Designing a minibinder for an SCP2 domain-containing protein

A methionine on a surface helix of the target, an SCP2 domain-containing protein from Actinomadura, offers its flexible, oily side chain to a helical binder of 89 residues. All structures and binding outcomes here are computed, and none has been measured.

Target sequence: MTEIAIDLNDTAAVNALFDEIASPAELRGILDAPGADEGTINGFVGVIGAERLLDRVFDLMAGHFVAARAGNESGVVQWNVRVDGTEHVYHVVVENGTATRHSGPADKPRVTLTLTAADLLRLCAGKLSGVQAVMSGKIKLAGDMMWGAKLPGWFNI

Starting binder: DSDEFVSAYERAVEELDEILEEVEEKGEEKPDDHLEITFENVRELKKQLEDKFERAMRNRDRVSEEEFLAALEDLLEELEEIREFVREQ

Here is the predicted structure of the unmutated complex.
């Protein structure tokens, strides 16, 4: 059994850990590592780089979309992700039984979510529920909240 | 039928109001950006619930009312858990 340790002074090891993330379970393993507090997770993001990390995260999110659960639902979800005070914007288009991720803001998002990169990682790893995140103020939710509440059910995380 | 629908709505609004009062009270004791965001989220949810209720009452669509009622009952269960969480903060 391989125990995961995050050493922010060993950037090659941090990049190797990141390169191995191909699923929510592997992401969860990183977040469960001894000493993976908020500062360590933010440092992990810093070593990887926001764009590289977020591209992977949104690819994983889109790849775990379950068309049968979403039925005929359609809409655009905008994600405003904060990394060290800088906001990185992505959107995910849900339609025709697919979810596709795109960089940049949407013209008319049905719902907009604003959160930190660390909380996004927790959400995608199944370590943070969407409802708890909204009600504890970790996610600011704008737009169609009742539609947005359906989102977690469409993804296999 | 209609009585259950209205009663579920009124309970949900009451629970949301109680959460707003508790969050505001805690924010006065210890200001916190997360509490401000929670307040904004819950206030907007309440507004959207009120708007959806008004549309349902105007349309009198039985299928729509049953779906709304089921969603309200699920929401009420989650709101009680969230209220307990807020109290423990």
């Amino acid at each position: 059994m391989t125990e995961i340790a995050i050493d922010l002074n060993d950037t090659a090891a941090v990049n190797a850990l990141f390169d191995e993330i191909a699923s929510p379970a592997e992401l969860r393993g990183i977040l469960d590592a001894p000493g993976a507090d908020e500062g360590t997770i933010n440092g992990f993001v810093g070593v990887i780089g926001a764009e590289r990390l977020l591209d992977r995260v949104f690819d994983l999110m889109a790849g775990h979309f379950v068309a049968a659960r979403a039925g005929n639902e359609s809409g655009v979800v905008q994600w405003n992700v904060r990394v060290d005070g800088t906001e990185h914007v992505y959107h995910v288009v849900v339609e025709n039984g697919t979810a596709t991720r795109h960089s940049g803001p949407a013209d008319k998002p049905r719902v907009t979510l604003t959160l930190t990169a660390a909380d996004l990682l927790r959400l995608c790893a199944g370590k943070l529920s969407g409802v708890q995140a909204v009600m504890s103020g970790k996610i600011k939710l704008a737009g169609d909240m009742m539609w947005g509440a359906k989102l977690p059910g469409w993804f296999n995380i | 039928d209609s009585d259950e629908f209205v009663s579920a709505y009124e309970r949900a609004v009451e629970e949301l109001d109680e959460i707003l009062e508790e969050v505001e009270e805690k924010g006065e004791e210890k200001p916190d950006d997360h509490l401000e965001i929670t307040f904004e989220n819950v206030r907007e949810l309440k507004k959207q619930l009120e708007d959806k209720f008004e549309r349902a009452m105007r349309n009198r669509d039985r299928v729509s009312e049953e779906e709304f009622l089921a969603a309200l009952e699920d929401l009420l269960e989650e709101l009680e858990e969230i209220r307990e969480f807020v109290r423990e903060q």

Each step mutates the parent sequence, meaning the best binder so far, and only improvements carry forward. Residues numbered above 89 always belong to the target.

Binder T38 hydrogen-bonds to the backbone of target M135 and G137, E44 rests on M145, and Q48 bonds to the backbone of G143 and M145. Is T38V+E44L+Q48S an upgrade or a downgrade? A large predicted downgrade, with no reliable bound structure. Lost hydrogen bonds may contribute, but no single mutation can be blamed.

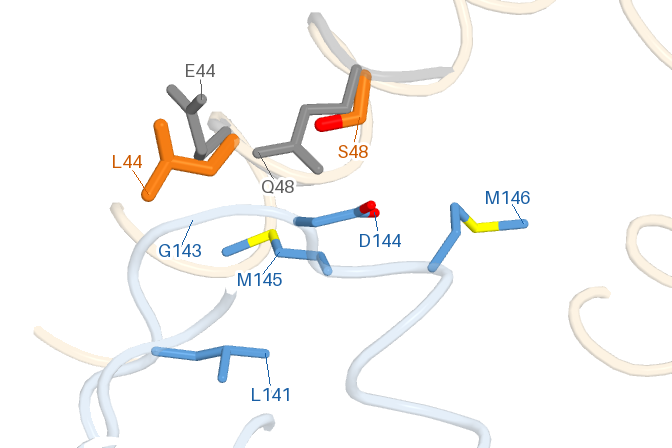
Q48S and E44L laid onto the parent's pose near target G143 and M145, with old side chains gray, new ones orange and target residues blue. Dashes in these pictures mark polar contacts in a single prediction; the discussion ignores those that don't recur across predictions.

Binder L45 leans on target M145. Should L45I bind worse than the parent sequence? No, it should bind about as well, so the parent stays. Isoleucine also meets M145, suggesting that either hydrophobic shape fits.

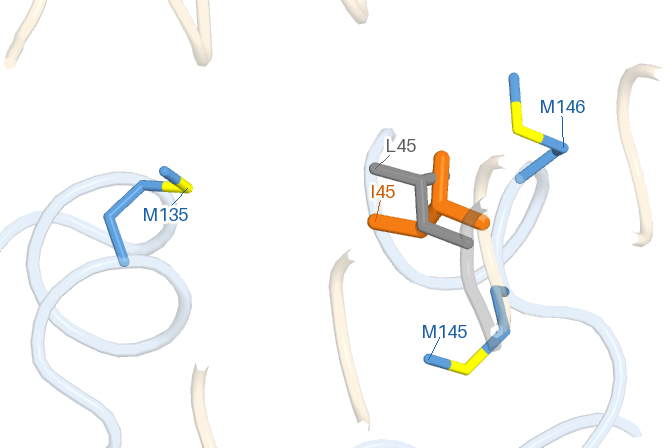
L45I beside target M135, M145 and M146.

Binder E44 and Q48 both touch target M145, while A71 grazes M146. Does E44V+Q48L+A71M leave binding intact? No, predicted binding suffers badly, and the binder's placement becomes uncertain. Leucine cannot make glutamine's side-chain hydrogen bonds, which is one possible cause.

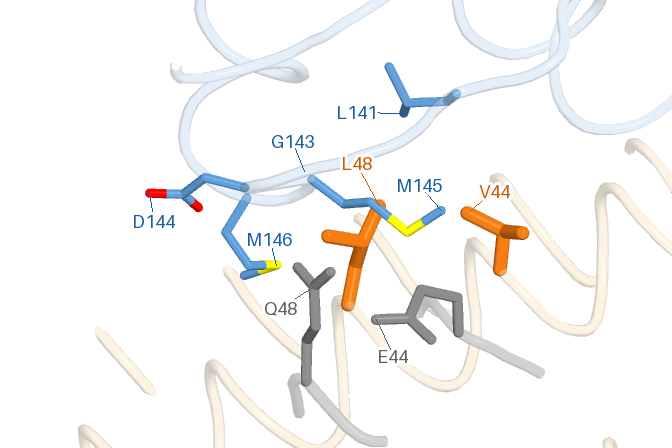
Q48L and E44V laid onto the parent's pose near target G143 and M145.

What does Q48H, replacing only the binder's link to the G143 and M145 backbone, do to the strength of the complex? It is predicted to weaken it, leaving no dependable pose. Histidine can form hydrogen bonds, but its rigid ring probably cannot place them as glutamine's flexible amide does.

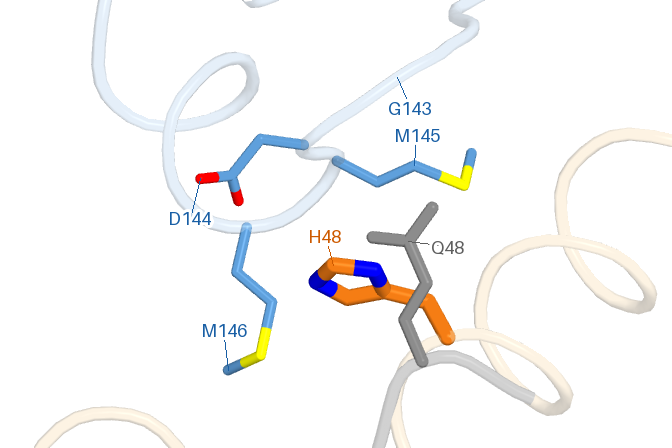
Q48H beside target G143, D144, M145 and M146.

Binder E40 forms a salt bridge with target K140, V42 touches M135, and E44 and L45 meet M145. Is binding worse or better with E40D+V42Y+E44D+L45Y? Far worse in the prediction, with no convincing arrangement of the pair. The tyrosines may crowd the methionines, and the shorter acids may lose reach.

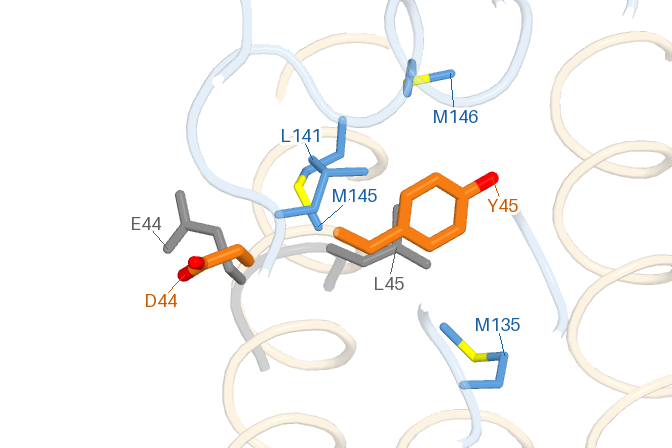
L45Y and E44D near target M135, L141 and M145.

Binder N41 lies against target V134 and hydrogen-bonds to the backbone of V134, I139 and L141. Would swapping the parent sequence for the N41T variant improve the binder? Yes, a large predicted improvement, and it becomes the parent.

T41 sits against M135 without those bonds. Binder H34 and I37 gain contact with S136, and K52 nears the like-charged R110, while the contacts with K140 and the bond from T38 to G137 disappear. Threonine's methyl group may suit the methionine and let the helix settle better, outweighing the lost polar contacts.

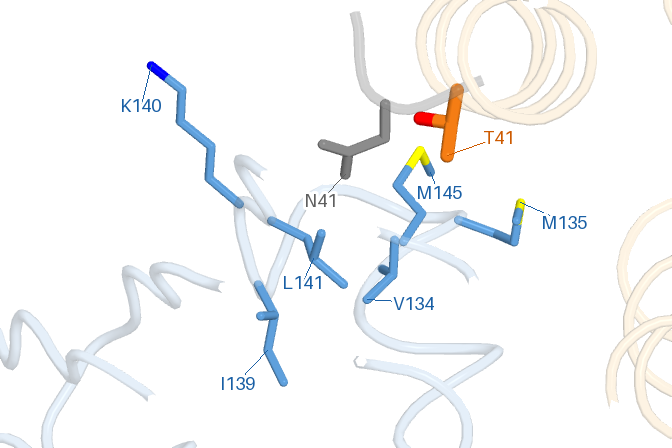
N41T among target V134, M135, I139 and L141.

Binder H34 now rests on target S136. Is H34K an upgrade or a downgrade? Neither; it is computed to be a sideways move and is set aside. Lysine keeps the contact, so the ring seems dispensable.

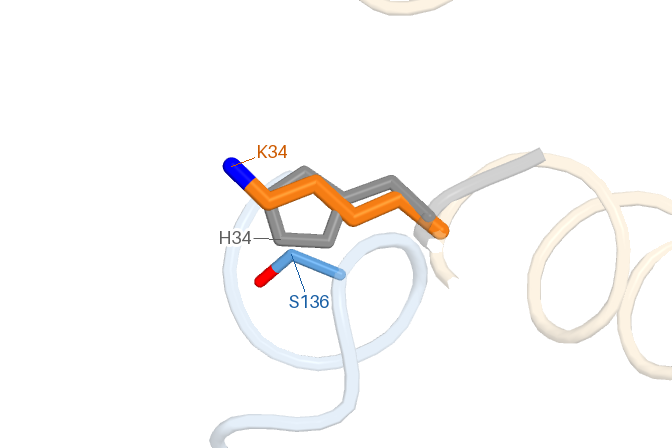
H34K beside target S136.

Binder D74 touches target K150. Should D74E bind worse than the parent sequence? No, about the same is expected, and the parent stays. Glutamate retains both charge and contact, with no apparent benefit from its length.

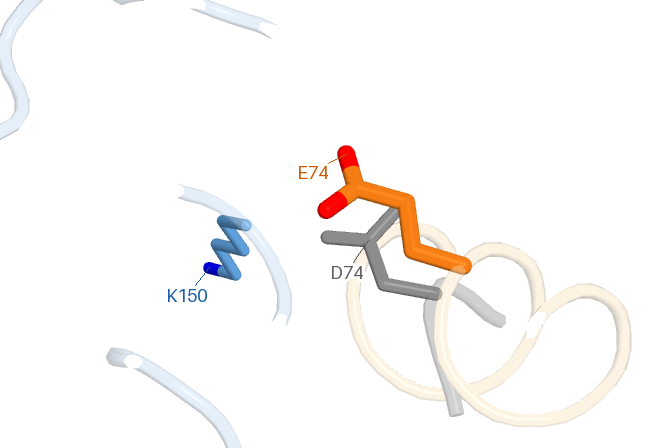
D74E beside target K150.

Binder T38 still hydrogen-bonds to the backbone of target M135. Does T38F leave binding intact? No, it severely impairs predicted binding. Phenylalanine touches M135 but loses the bond. Although binder H34 gains a bond to the S136 backbone, I37 loses S136 and G137, and V42 loses M135. The bulky ring probably pushes its neighbors off the target.

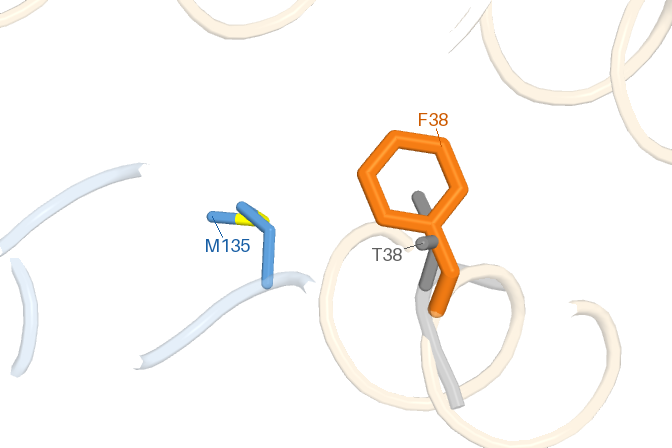
T38F beside target M135.

Binder H34 and L45 touch target S136 and M145 respectively, while T38 and Q48 bond to the target's backbone. What does H34F+T38I+L45D+Q48D do to the strength of the complex? It greatly weakens the modelled complex. The binder sits differently, with F34 against V131, V134 and M135, I38 against M135, and neither aspartate in lasting contact. Short, charged side chains are probably poor partners for M145.

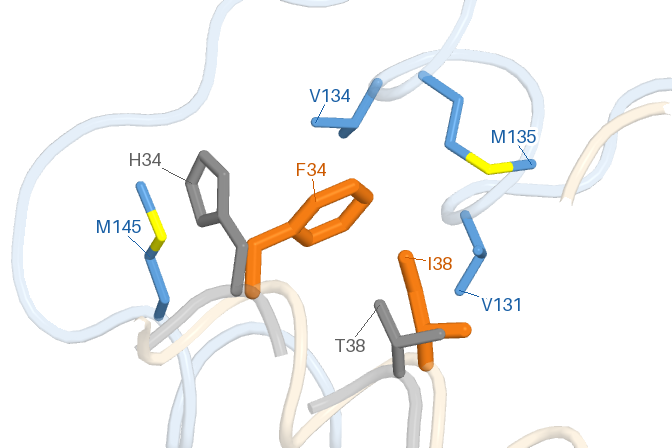
H34F and T38I near target V131, V134 and M135, with the old binder laid onto the new pose.

Binder E81 hydrogen-bonds to target S129 and touches V131, while H34 meets S136, and L45 and Q48 meet M145. Is binding worse or better with H34Y+L45D+Q48L+E81Y? Much worse by prediction, with no trustworthy pose. Losing the Q48 amide and placing a charge beside M145 are plausible causes, though neither is isolated here.

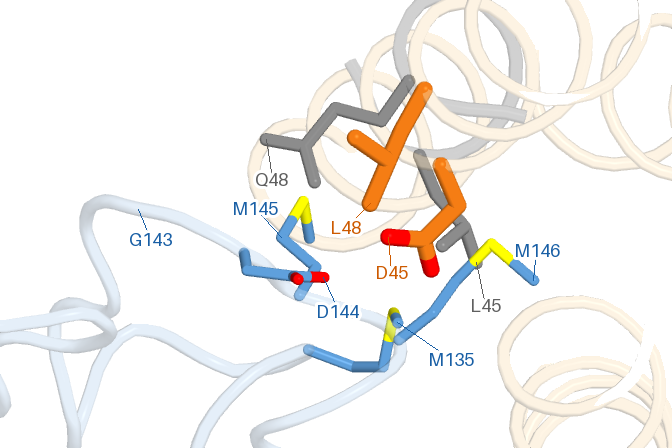
Q48L and L45D laid onto the parent's pose near target G143 and M145.

Binder E78 lies against target V131, whereas K30, in a loop, and E65, in the third helix, make no stable target contact. Would switching to K30G+E65Q+E78V improve the binder? Yes, predicted binding improves, and all three mutations carry forward.

V78 touches both V131 and A149, although binder V42 loses its packing against M135 and E81 its bond to S129. Replacing an acid with valine beside these nonpolar residues is a likely benefit, but the other mutations may contribute.

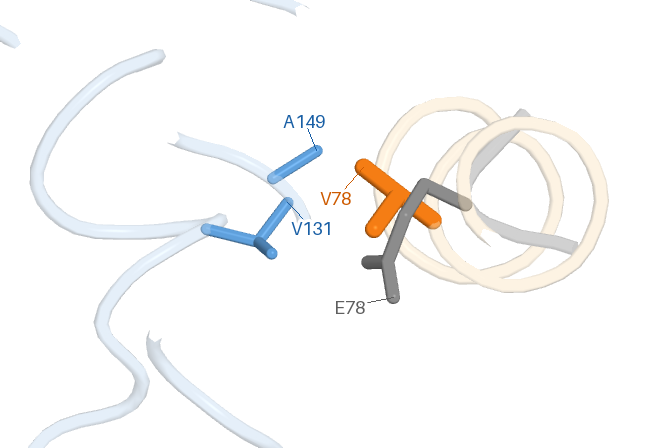
E78V beside target V131 and A149.

Binder E14 and E15, in the first helix, have no lasting target contact, and T38 bonds to the M135 backbone. Is E14A+E15L+T38S an upgrade or a downgrade? Neither in the prediction, so the parent stays. Serine keeps the bond, and the V42 contact with M135 and the E81 bond to S129 return. Set beside T38F, this suggests that position 38 suits a small side chain with a hydroxyl.

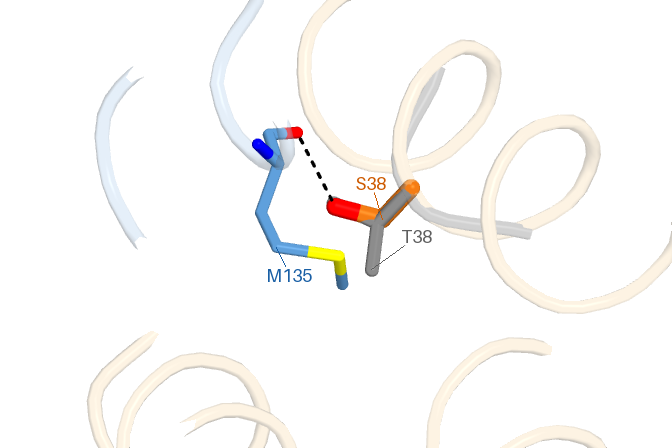
T38S beside target M135.

Binder I37 rests on target S136 and G137, V42 brushes M135, E81 touches V131, and F85 covers Q132, M135 and S136. Should I37A+V42A+E81L+F85M bind worse than the parent sequence? Yes, it is expected to bind far worse, and no clear bound position emerges. The alanines and the lost aromatic ring probably leave too little surface against the target.

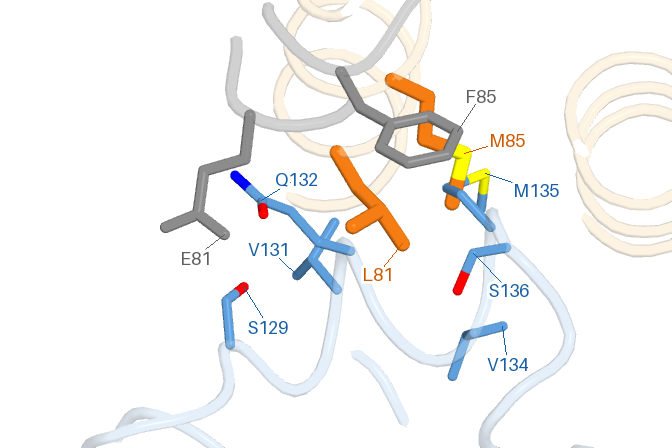
F85M and E81L laid onto the parent's pose near target V131, Q132, M135 and S136.

Binder L72, in the third helix, only skims target M146. Does L72P leave binding intact? No, it impairs predicted binding. Proline makes no steady contact, and binder I37 loses S136. Lacking a backbone amide hydrogen, proline may distort the helix, which probably matters more than the faint contact lost.

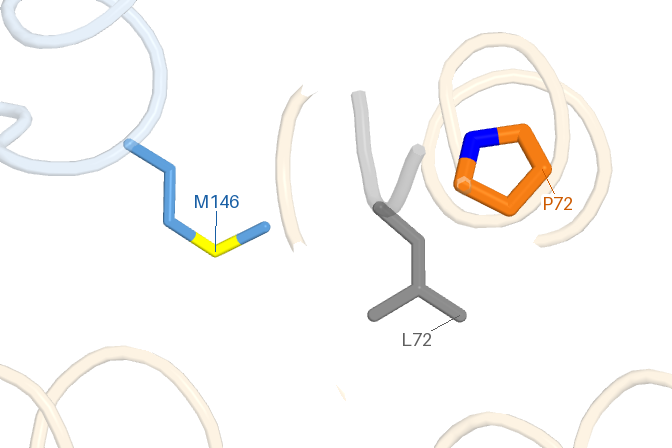
L72P near target M146.

Binder H34 touches target S136, E67 has no stable partner on the target, A71 grazes M146 and K150, and D74 meets K150. What does H34K+E67K+A71D+D74I do to the strength of the complex? It is predicted to strengthen it, and this variant becomes the parent.

Binder K67 forms a salt bridge with target E73, and binder D71 forms one with K150, though each also lies near the other's like-charged partner. I74 rests on A149 and K150, and K34 keeps S136. Binder T38 gains packing against M135, and E81 regains its bond to S129. Since H34K alone made little difference earlier, the gain probably comes from charge pairing and packing along the third helix, whose shares cannot be separated.

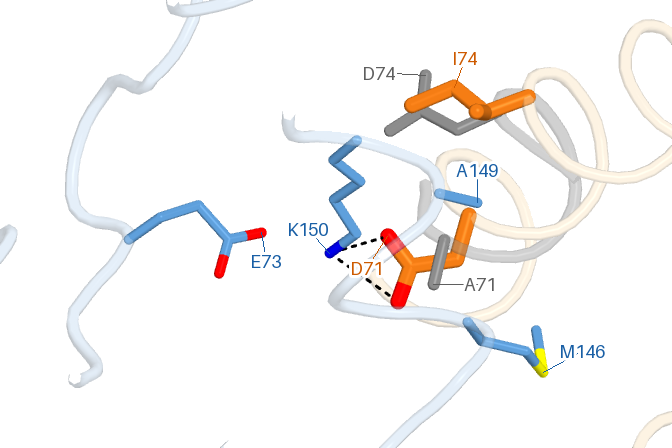
A71D and D74I near target E73, M146, A149 and K150.

Binder K34 lies against target S136. Is binding worse or better with K34T? Neither; predicted binding is essentially unchanged, and the parent stays. Threonine also touches S136, though binder I74 loses A149. This contact seems to ask little of the side chain.

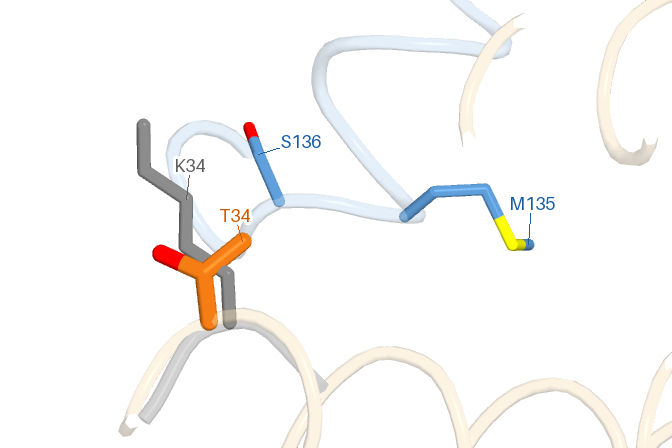
K34T beside target M135 and S136.

The best design overall carries K30G+H34K+N41T+E65Q+E67K+A71D+D74I+E78V and is predicted to bind far better than the start, with a confidently modelled interface.

Final binder: DSDEFVSAYERAVEELDEILEEVEEKGEEGPDDKLEITFETVRELKKQLEDKFERAMRNRDRVSQEKFLADLEILLEVLEEIREFVREQ

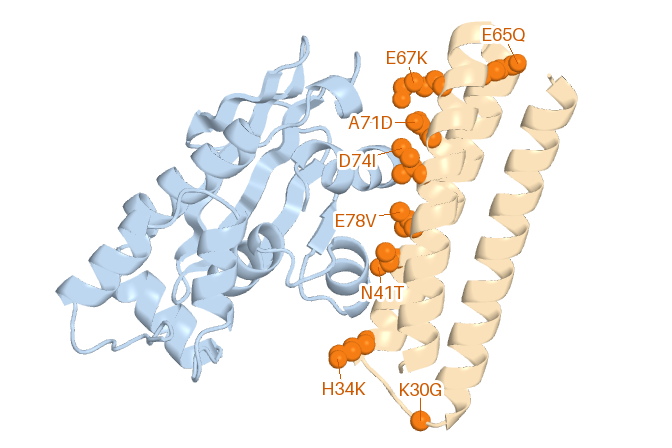
The final complex, with the target pale blue, the binder pale orange and side chains that differ from the start as orange spheres.

What does this target want from a binder? The predictions favor close packing around target M135 and M145, supported by hydrogen bonds to the nearby backbone. On the binder's second helix, that means threonine at 41, the only mutation to give a gain by itself, threonine or serine at 38, leucine or isoleucine at 45, and glutamine at 48. Position 34 accepts histidine, lysine or threonine.

On the third helix, they favor hydrophobic residues at 74 and 78, with lysine at 67 and aspartate at 71 facing target E73 and K150. These preferences come from combined mutations, as does the case for keeping binder I37 and F85. The predictions argue against a bulky ring at 38, replacing Q48 and proline at 72, and less certainly against aspartate or tyrosine at 45.